# Mutating an antibody Fv against a bacterial MarR family protein

Target, a bacterial MarR family protein: MSMTKLAGAKPSTAKVAGEESRTVASANWTFMTNHTHVLLSLYRQPDQRLRDVAVAVGITERMVQRVVAELVEANYLMITKQGRCNRYTVNANLQLRHPLEKHHKIGELLDLLSLDPGDDQA

Starting Fv, numbered sequentially along each chain: VH: QVQLQQSGAELVRPGASVTLSCKASGYGFTIKSIHWVKQTPVHGLEWIGTIYPPYGNTAYNQKFKGKAILTAGKSSSTAYMELRSLTSEDSAVYYCTGKYDDYIYWGQGTLVTVSA VL: DVVMTQTPLSLPVSLGDQASISCRSSQSFDDELELNSIHWYLQKPGQSPNLLIYKLSNRASGVPDRFSGSGSGTDFTLKISRVEAEDLGVYFCSQVLFNPRTFGGGTKLEIK

Structure prediction before any mutation:
Amino acid sequence: MSMTKLAGAKPSTAKVAGEESRTVASANWTFMTNHTHVLLSLYRQPDQRLRDVAVAVGITERMVQRVVAELVEANYLMITKQGRCNRYTVNANLQLRHPLEKHHKIGELLDLLSLDPGDDQA
Amino acid sequence: QVQLQQSGAELVRPGASVTLSCKASGYGFTIKSIHWVKQTPVHGLEWIGTIYPPYGNTAYNQKFKGKAILTAGKSSSTAYMELRSLTSEDSAVYYCTGKYDDYIYWGQGTLVTVSA
Amino acid sequence: DVVMTQTPLSLPVSLGDQASISCRSSQSFDDELELNSIHWYLQKPGQSPNLLIYKLSNRASGVPDRFSGSGSGTDFTLKISRVEAEDLGVYFCSQVLFNPRTFGGGTKLEIK
Repeated sequence: MSMTKLAGAKPSTAKVAGEESRTVASANWTFMTNHTHVLLSLYRQPDQRLRDVAVAVGITERMVQRVVAELVEANYLMITKQGRCNRYTVNANLQLRHPLEKHHKIGELLDLLSLDPGDDQA
Repeated sequence: QVQLQQSGAELVRPGASVTLSCKASGYGFTIKSIHWVKQTPVHGLEWIGTIYPPYGNTAYNQKFKGKAILTAGKSSSTAYMELRSLTSEDSAVYYCTGKYDDYIYWGQGTLVTVSA
Repeated sequence: DVVMTQTPLSLPVSLGDQASISCRSSQSFDDELELNSIHWYLQKPGQSPNLLIYKLSNRASGVPDRFSGSGSGTDFTLKISRVEAEDLGVYFCSQVLFNPRTFGGGTKLEIK
């Protein structure tokens, strides 16, 4: 048996371009937005390349770049040059944007999502 | 049509503080980030910082942290910049700029003169 | 800080001439996110700066097609194919991605 590729297991290169929501193969939606996922990835690994963020989030690098631009514009993310690489800093003390959420800081959310189950898988 | 109207010229003494204002009219000032820029002949244009008025979140050029304090009120279309502990180095024209849709708008500038 | 260095500081021209203004950054701008942070402004005498070129090469609304922006890496160029009197003033490049946002020192376009 050669390698059998399921439609949901492939990279999205063979599919209709630009549909990031379809890269979540087992569900039509997730609880967190791409902005949250990109921010979380950079919060955990501030020195990574955006192509690595794209792999981790399951979206295109171009979409990551767009999301990063929006996060910088809204002051949630700051970028500095560190040698040859970019370093990303999350402004963790800023409040969430939605009126239902704005009593909480982005750092509280990212810290909650950063809690790793460790040795035990859910 | 979006317009950014800045407060009038200020003549102030060294050591004092001054607060400049930037009032947006037209489409919702509170939806867009407002940036403040200093212009002098010697240093040209220097970015001071930004505020996103709906949420009050700020980011600063480290050079101006402590010198400038950016605020805004949600119920008003006005952003403010306080300049503290003024010296002659603070004499400049100060601009606010804002983005609405894909356009960048500049206020008319406020001249601050620090003189004994 | 990412330093933006403009040359020349003063550019005397005759009306109808082509003009070319250089902006060099202290750090490389390599991908679309970074290159899209490059903007150009014109400050006419007695006025505030106004957006001229955004995201490296896009003309702002109302800007004539004689203006063009280009570049990559550390080198960015604004060209004016045929200078008119309304083009006189000080041109600034900028980058708006890296904290702090920074501007070039300006290039004064003037009649010789």

All structures and binding effects described here were computed, and none was measured.

## Heavy-chain Y55I

Heavy-chain Y55, in CDR-H2, lay against target R97 and hydrogen-bonded to its backbone. With isoleucine there, predicted affinity rose, and this variant became the reference.

I55 gave up the hydrogen bond but touched target Q95, R97 and K102. Heavy-chain N57 also traded its bonds to target A74 and N75 for bonds to Y76 and the Q95 backbone. The smaller side chain may have let the loop settle differently.

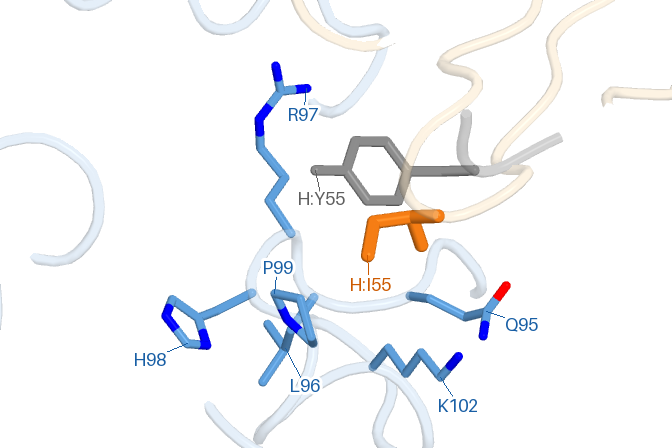
Heavy-chain Y55I near target Q95, R97 and K102, with the old side chain gray, the new one orange and target residues blue. The close-ups each come from a single predicted structure, whose polar contacts are dashed; the discussion ignores those that don't recur across predictions.

## Heavy-chain I55F and light-chain D31Y

Heavy-chain I55 rested on target Q95, R97 and K102, while light-chain D31, in CDR-L1, had no lasting contact. The double mutant was superior by the score and took over as the reference.

F55 touched only target R97. Y31 hydrogen-bonded to the backbone of target L50 and lay against L50 and Q65, and neighboring light-chain E32 gained a backbone bond to Q65. On the heavy chain, N57 returned to target A74 and S33 reached the E73 backbone. The tyrosine looked useful, though this pair could not separate the two mutations.

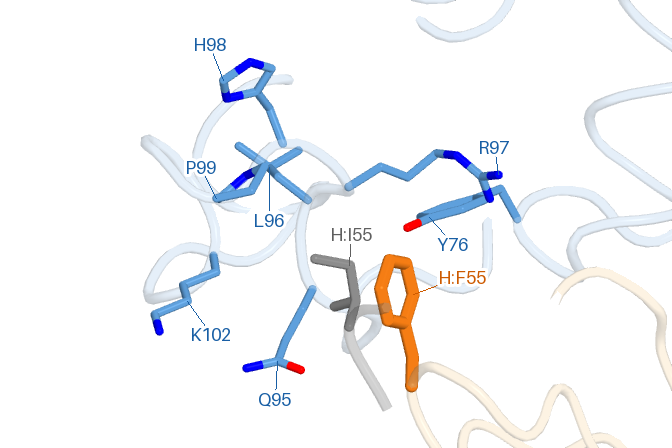
Heavy-chain I55F beside target Q95, R97 and K102.

## Heavy-chain S33N and light-chain Y31W

Heavy-chain S33, in CDR-H1, bonded to the target E73 backbone, and light-chain Y31 engaged target L50 and Q65. Mutating both was predicted to impair binding severely.

No reliable bound arrangement emerged, so there were no contacts to interpret. Both replacements were larger, and either might have crowded its site.

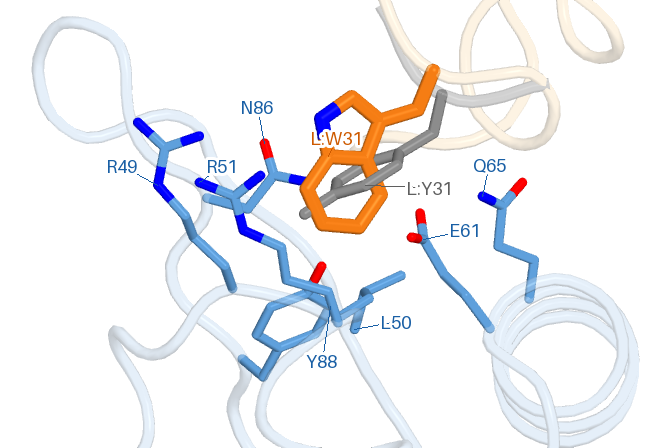
Light-chain Y31W near target L50 and Q65, with the variant overlaid on the earlier design's pose.

## Heavy-chain Y52T and light-chain V96S

Heavy-chain Y52, in CDR-H2, only grazed target R97, and light-chain V96, in CDR-L3, had no regular partner. This pair was expected to enhance affinity and was carried forward as the reference.

T52 hydrogen-bonded to target N75, while S96 stayed out of contact and heavy-chain S33 lost its bond to the E73 backbone. A short hydroxyl side chain plausibly suited N75 better than an underused ring, but an indirect effect of S96 remained possible.

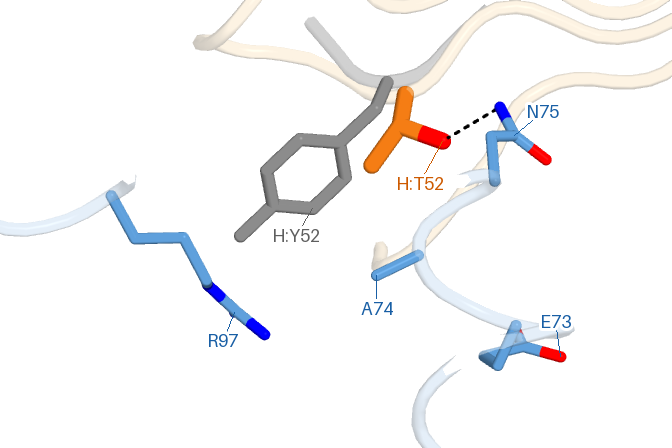
Heavy-chain Y52T among target E73, A74, N75 and R97.

## Light-chain Y31D/N36A

Y31 held target L50 and Q65, whereas N36, also in CDR-L1, made no persistent contact. Predicted affinity fell sharply, so the reference stayed.

D31 merely brushed Q65, A36 found no partner, and light-chain E32 and L33 lost their backbone bonds to Q65. Removing the ring may have loosened the loop, and N36 may have supported its shape.

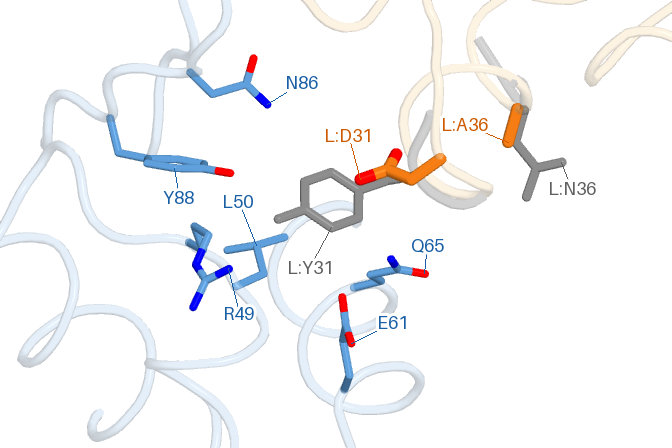
Light-chain Y31D/N36A near target L50, E61 and Q65.

## Light-chain Y31F/L97F

Y31 bonded to the target L50 backbone, and L97, in CDR-L3, sat against target V72 and I79. The variant with both phenylalanines was far inferior by the score.

The binder shifted. F31 scarcely reached Q65, F97 kept I79 but not V72, and the E32 and L33 backbone bonds to Q65 disappeared again. The missing hydroxyl, the bulkier residue at 97, or both could have been responsible.

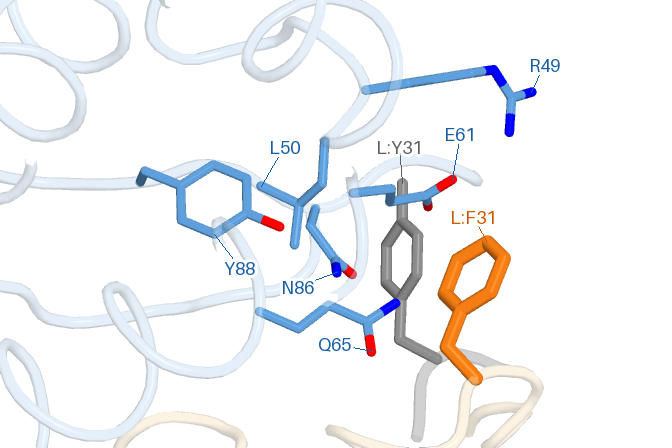
Light-chain Y31F beside target L50 and Q65.

## Heavy-chain S33K/K99L

In the reference, S33 hydrogen-bonded to target E73, which K99 in CDR-H3 touched only lightly. These mutations were expected to reduce affinity greatly.

K33 formed a salt bridge with E73 and hydrogen bonds to its backbone and to target N75. L99 made no stable contact, and heavy-chain T52 lost N75. The contacts did not readily explain so large a drop, although burying a long lysine or removing K99 might have been costly.

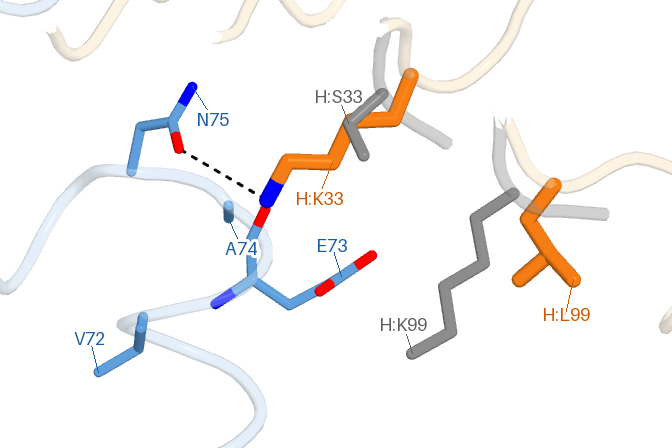
Heavy-chain S33K/K99L near target E73 and N75.

## Heavy-chain T50S

T50, in CDR-H2, was at the edge of contact with target N75. Serine left predicted affinity about the same and was not adopted.

S50 hydrogen-bonded to N75, and heavy-chain A59 moved against that residue. Since N75 already had polar partners, another perhaps added little.

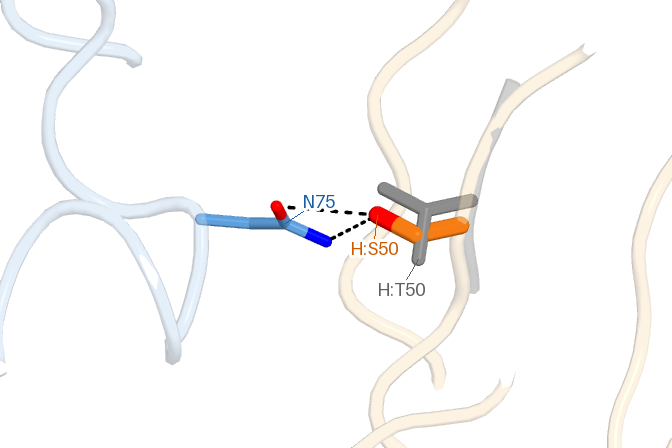
Heavy-chain T50S next to target N75.

## Light-chain L33Y

L33, in CDR-L1, lay along target helix residues Q65, V68 and A69, with its backbone bonded to Q65. Tyrosine here was predicted to impair binding markedly.

Y33 touched target L50 and Q65, abandoning V68, A69 and the backbone bond. Light-chain Y31 lost L50, and E32 lost its bond to Q65. This lone mutation suggested that the ring fitted the helix patch poorly and displaced its neighbor.

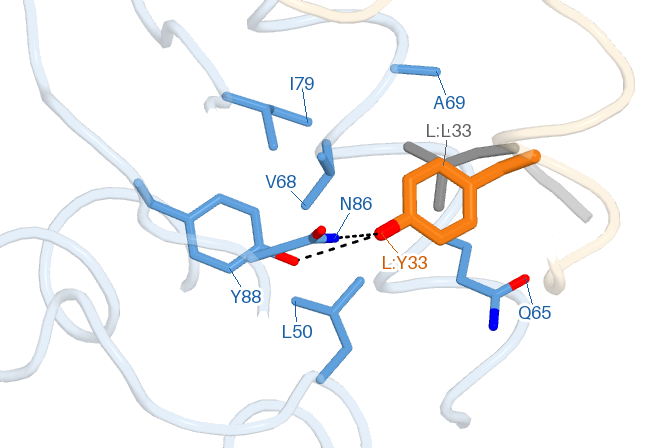
Light-chain L33Y among target L50, Q65, V68 and A69.

## Heavy-chain F55H and light-chain L33N

Heavy-chain F55 by now only skimmed target Q95 and R97, while light-chain L33 covered Q65, V68 and A69. Predicted affinity fell steeply with this pair.

In a shifted pose, H55 rested on R97, and N33 hydrogen-bonded to Q65 but left V68 and A69. Polar bonds probably could not replace leucine's hydrophobic contact, though the histidine may have contributed.

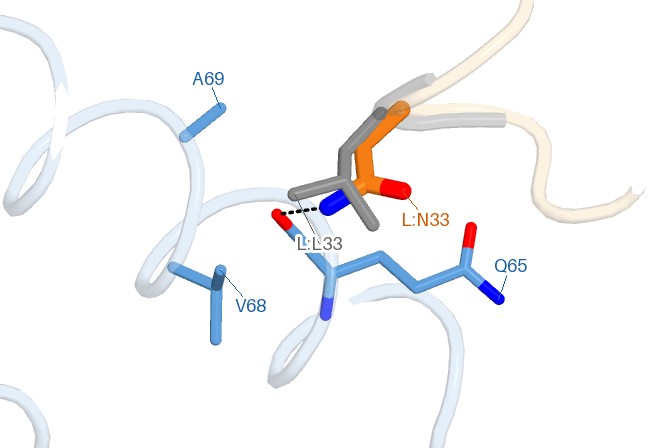
Light-chain L33N at target Q65, V68 and A69, with the old binder overlaid on the new pose.

## Heavy-chain S33L and light-chain L33R

Heavy-chain S33 bonded to target E73, and light-chain L33 occupied the patch around target V68. The combination was greatly inferior by the score.

The model found no trustworthy pose. Leucine lacks serine's hydroxyl and arginine would bring charge to a nonpolar patch, so either was a plausible cause.

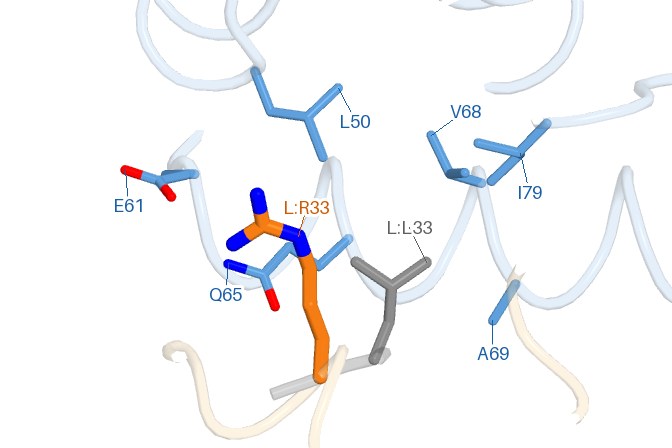
Light-chain L33R near target Q65, V68 and A69, with the variant overlaid on the earlier design's pose.

## Light-chain Y31D/N99T

Y31 engaged target L50 and Q65. N99, in CDR-L3, touched target M78 and paired backbone to backbone with strand residue I79. This variant was expected to reduce affinity.

D31 hardly touched Q65, and light-chain E32 lost its bond there. T99 kept M78 but not the strand pairing. Either loss could have mattered.

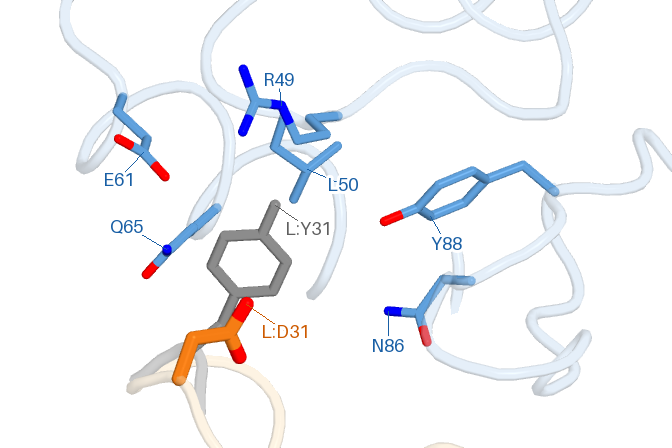
Light-chain Y31D facing target L50, E61 and Q65.

## Light-chain Y31D

Here Y31, with its contacts to target L50 and Q65, was the only residue changed. Predicted affinity fell.

Aspartate again missed L50 and only brushed Q65, and light-chain E32 lost its backbone bond. This isolated the tyrosine's value, probably as an anchor for CDR-L1. The drop resembled that of Y31D/N99T but was milder than that of Y31D/N36A, suggesting that N36 mattered indirectly.

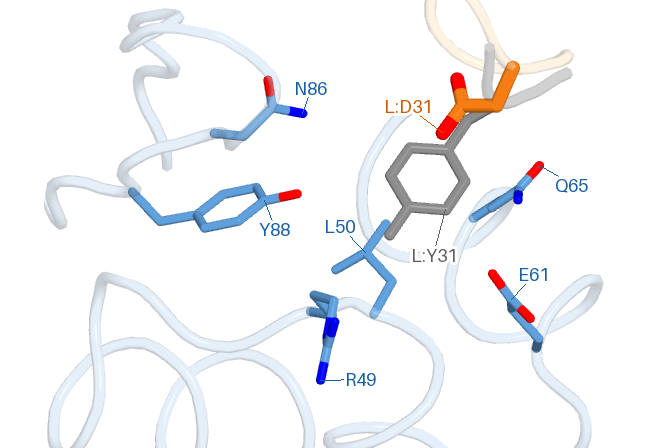
Light-chain Y31D with target L50, Q65 and N86.

## Heavy-chain N57S

N57, in CDR-H2, bonded to the target A74 backbone, reached N75 through its own backbone and touched L94. Serine was roughly equal by the score, and the reference was retained.

Despite a shift in pose, S57 preserved these contacts and added a bond to N75, while heavy-chain T52 lost its own. One hydrogen bond apparently replaced another.

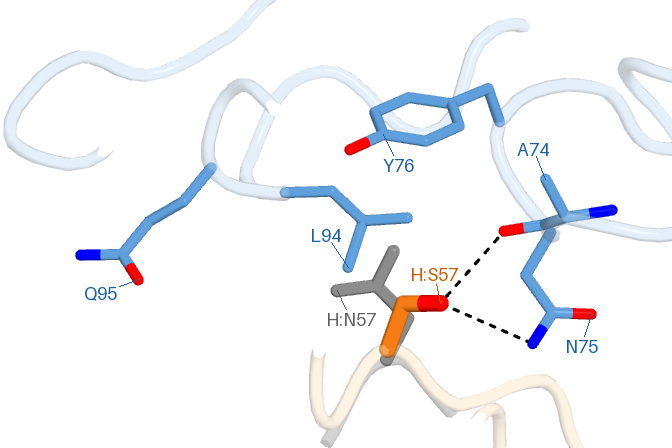
Heavy-chain N57S beside target A74, N75 and L94.

## Heavy-chain T52E/N57K

T52 bonded to target N75, and N57 contacted A74, N75 and L94. The charged pair was predicted to impair binding.

The binder moved, with E52 touching A74 and forming a salt bridge to target R97. K57 kept the backbone bond to N75 and lay along Y76, L94 and Q95. These gains seemingly failed to offset the short side chains' lost bonds to N75 and A74.

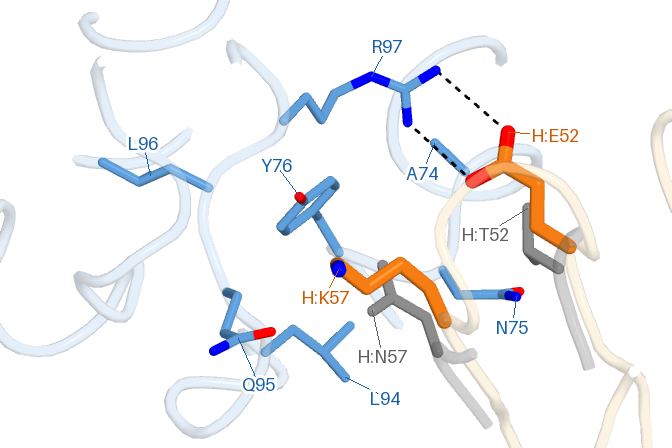
Heavy-chain T52E/N57K near target A74, N75, L94 and R97.

## Heavy-chain A59I and light-chain L97F

Heavy-chain A59, in CDR-H2, made slight contact with target N75, and light-chain L97 rested on V72 and I79. Enlarging both was expected to reduce affinity substantially.

I59 touched target N75 and M78, and light-chain D30 gained a salt bridge to K81. As before with F97, however, the pose shifted and V72 was lost. That repetition cast suspicion on phenylalanine, although it was never tested alone.

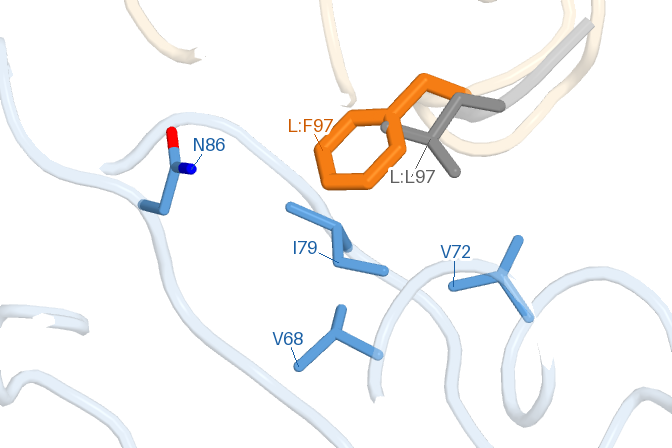
Light-chain L97F near target V72 and I79, with the old binder overlaid on the new pose.

## The best design and what the target wants

The best design combined heavy-chain Y52T/Y55F with light-chain D31Y/V96S. It was far superior to the start by the score, with a confidently modelled interface.

Its sequence: VH: QVQLQQSGAELVRPGASVTLSCKASGYGFTIKSIHWVKQTPVHGLEWIGTITPPFGNTAYNQKFKGKAILTAGKSSSTAYMELRSLTSEDSAVYYCTGKYDDYIYWGQGTLVTVSA VL: DVVMTQTPLSLPVSLGDQASISCRSSQSFDYELELNSIHWYLQKPGQSPNLLIYKLSNRASGVPDRFSGSGSGTDFTLKISRVEAEDLGVYFCSQSLFNPRTFGGGTKLEIK

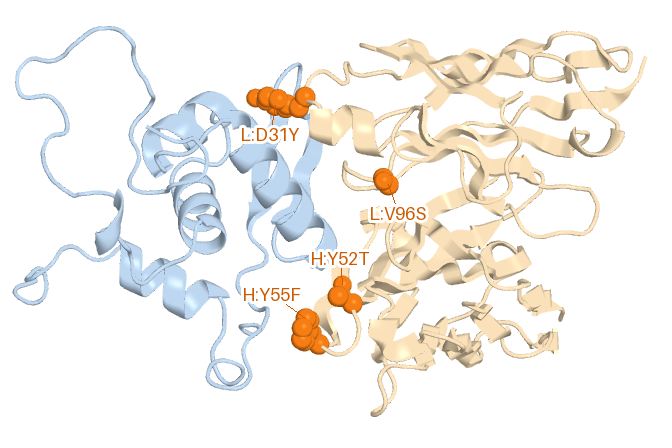
The final complex, with the target pale blue, the binder pale orange and side chains that differ from the start as orange spheres.

On the light chain, the predictions favored tyrosine at 31 against target L50 and Q65, and leucine at 33 on Q65, V68 and A69. These had the clearest support, from single mutations. Light-chain L97 fitted target V72 and I79, while F98 and N99 followed the M78–K81 strand. Light-chain V2, Q27 and S28 also met target K81, E32 formed a salt bridge with R62, and E34 bonded to N86.

On the heavy chain, the predictions favored small polar residues facing target E73, A74 and N75: serine at 33, threonine at 52, serine or threonine at 50, and asparagine or serine at 57. Position 55 accommodated isoleucine or phenylalanine.

They disfavored replacing light-chain Y31 or L33 and, less certainly because the mutations came in pairs, enlarging heavy-chain S33 or light-chain L97, removing light-chain N36, or putting long charged side chains around target N75. New salt bridges and hydrogen bonds did not raise predicted affinity when established contacts were lost in exchange.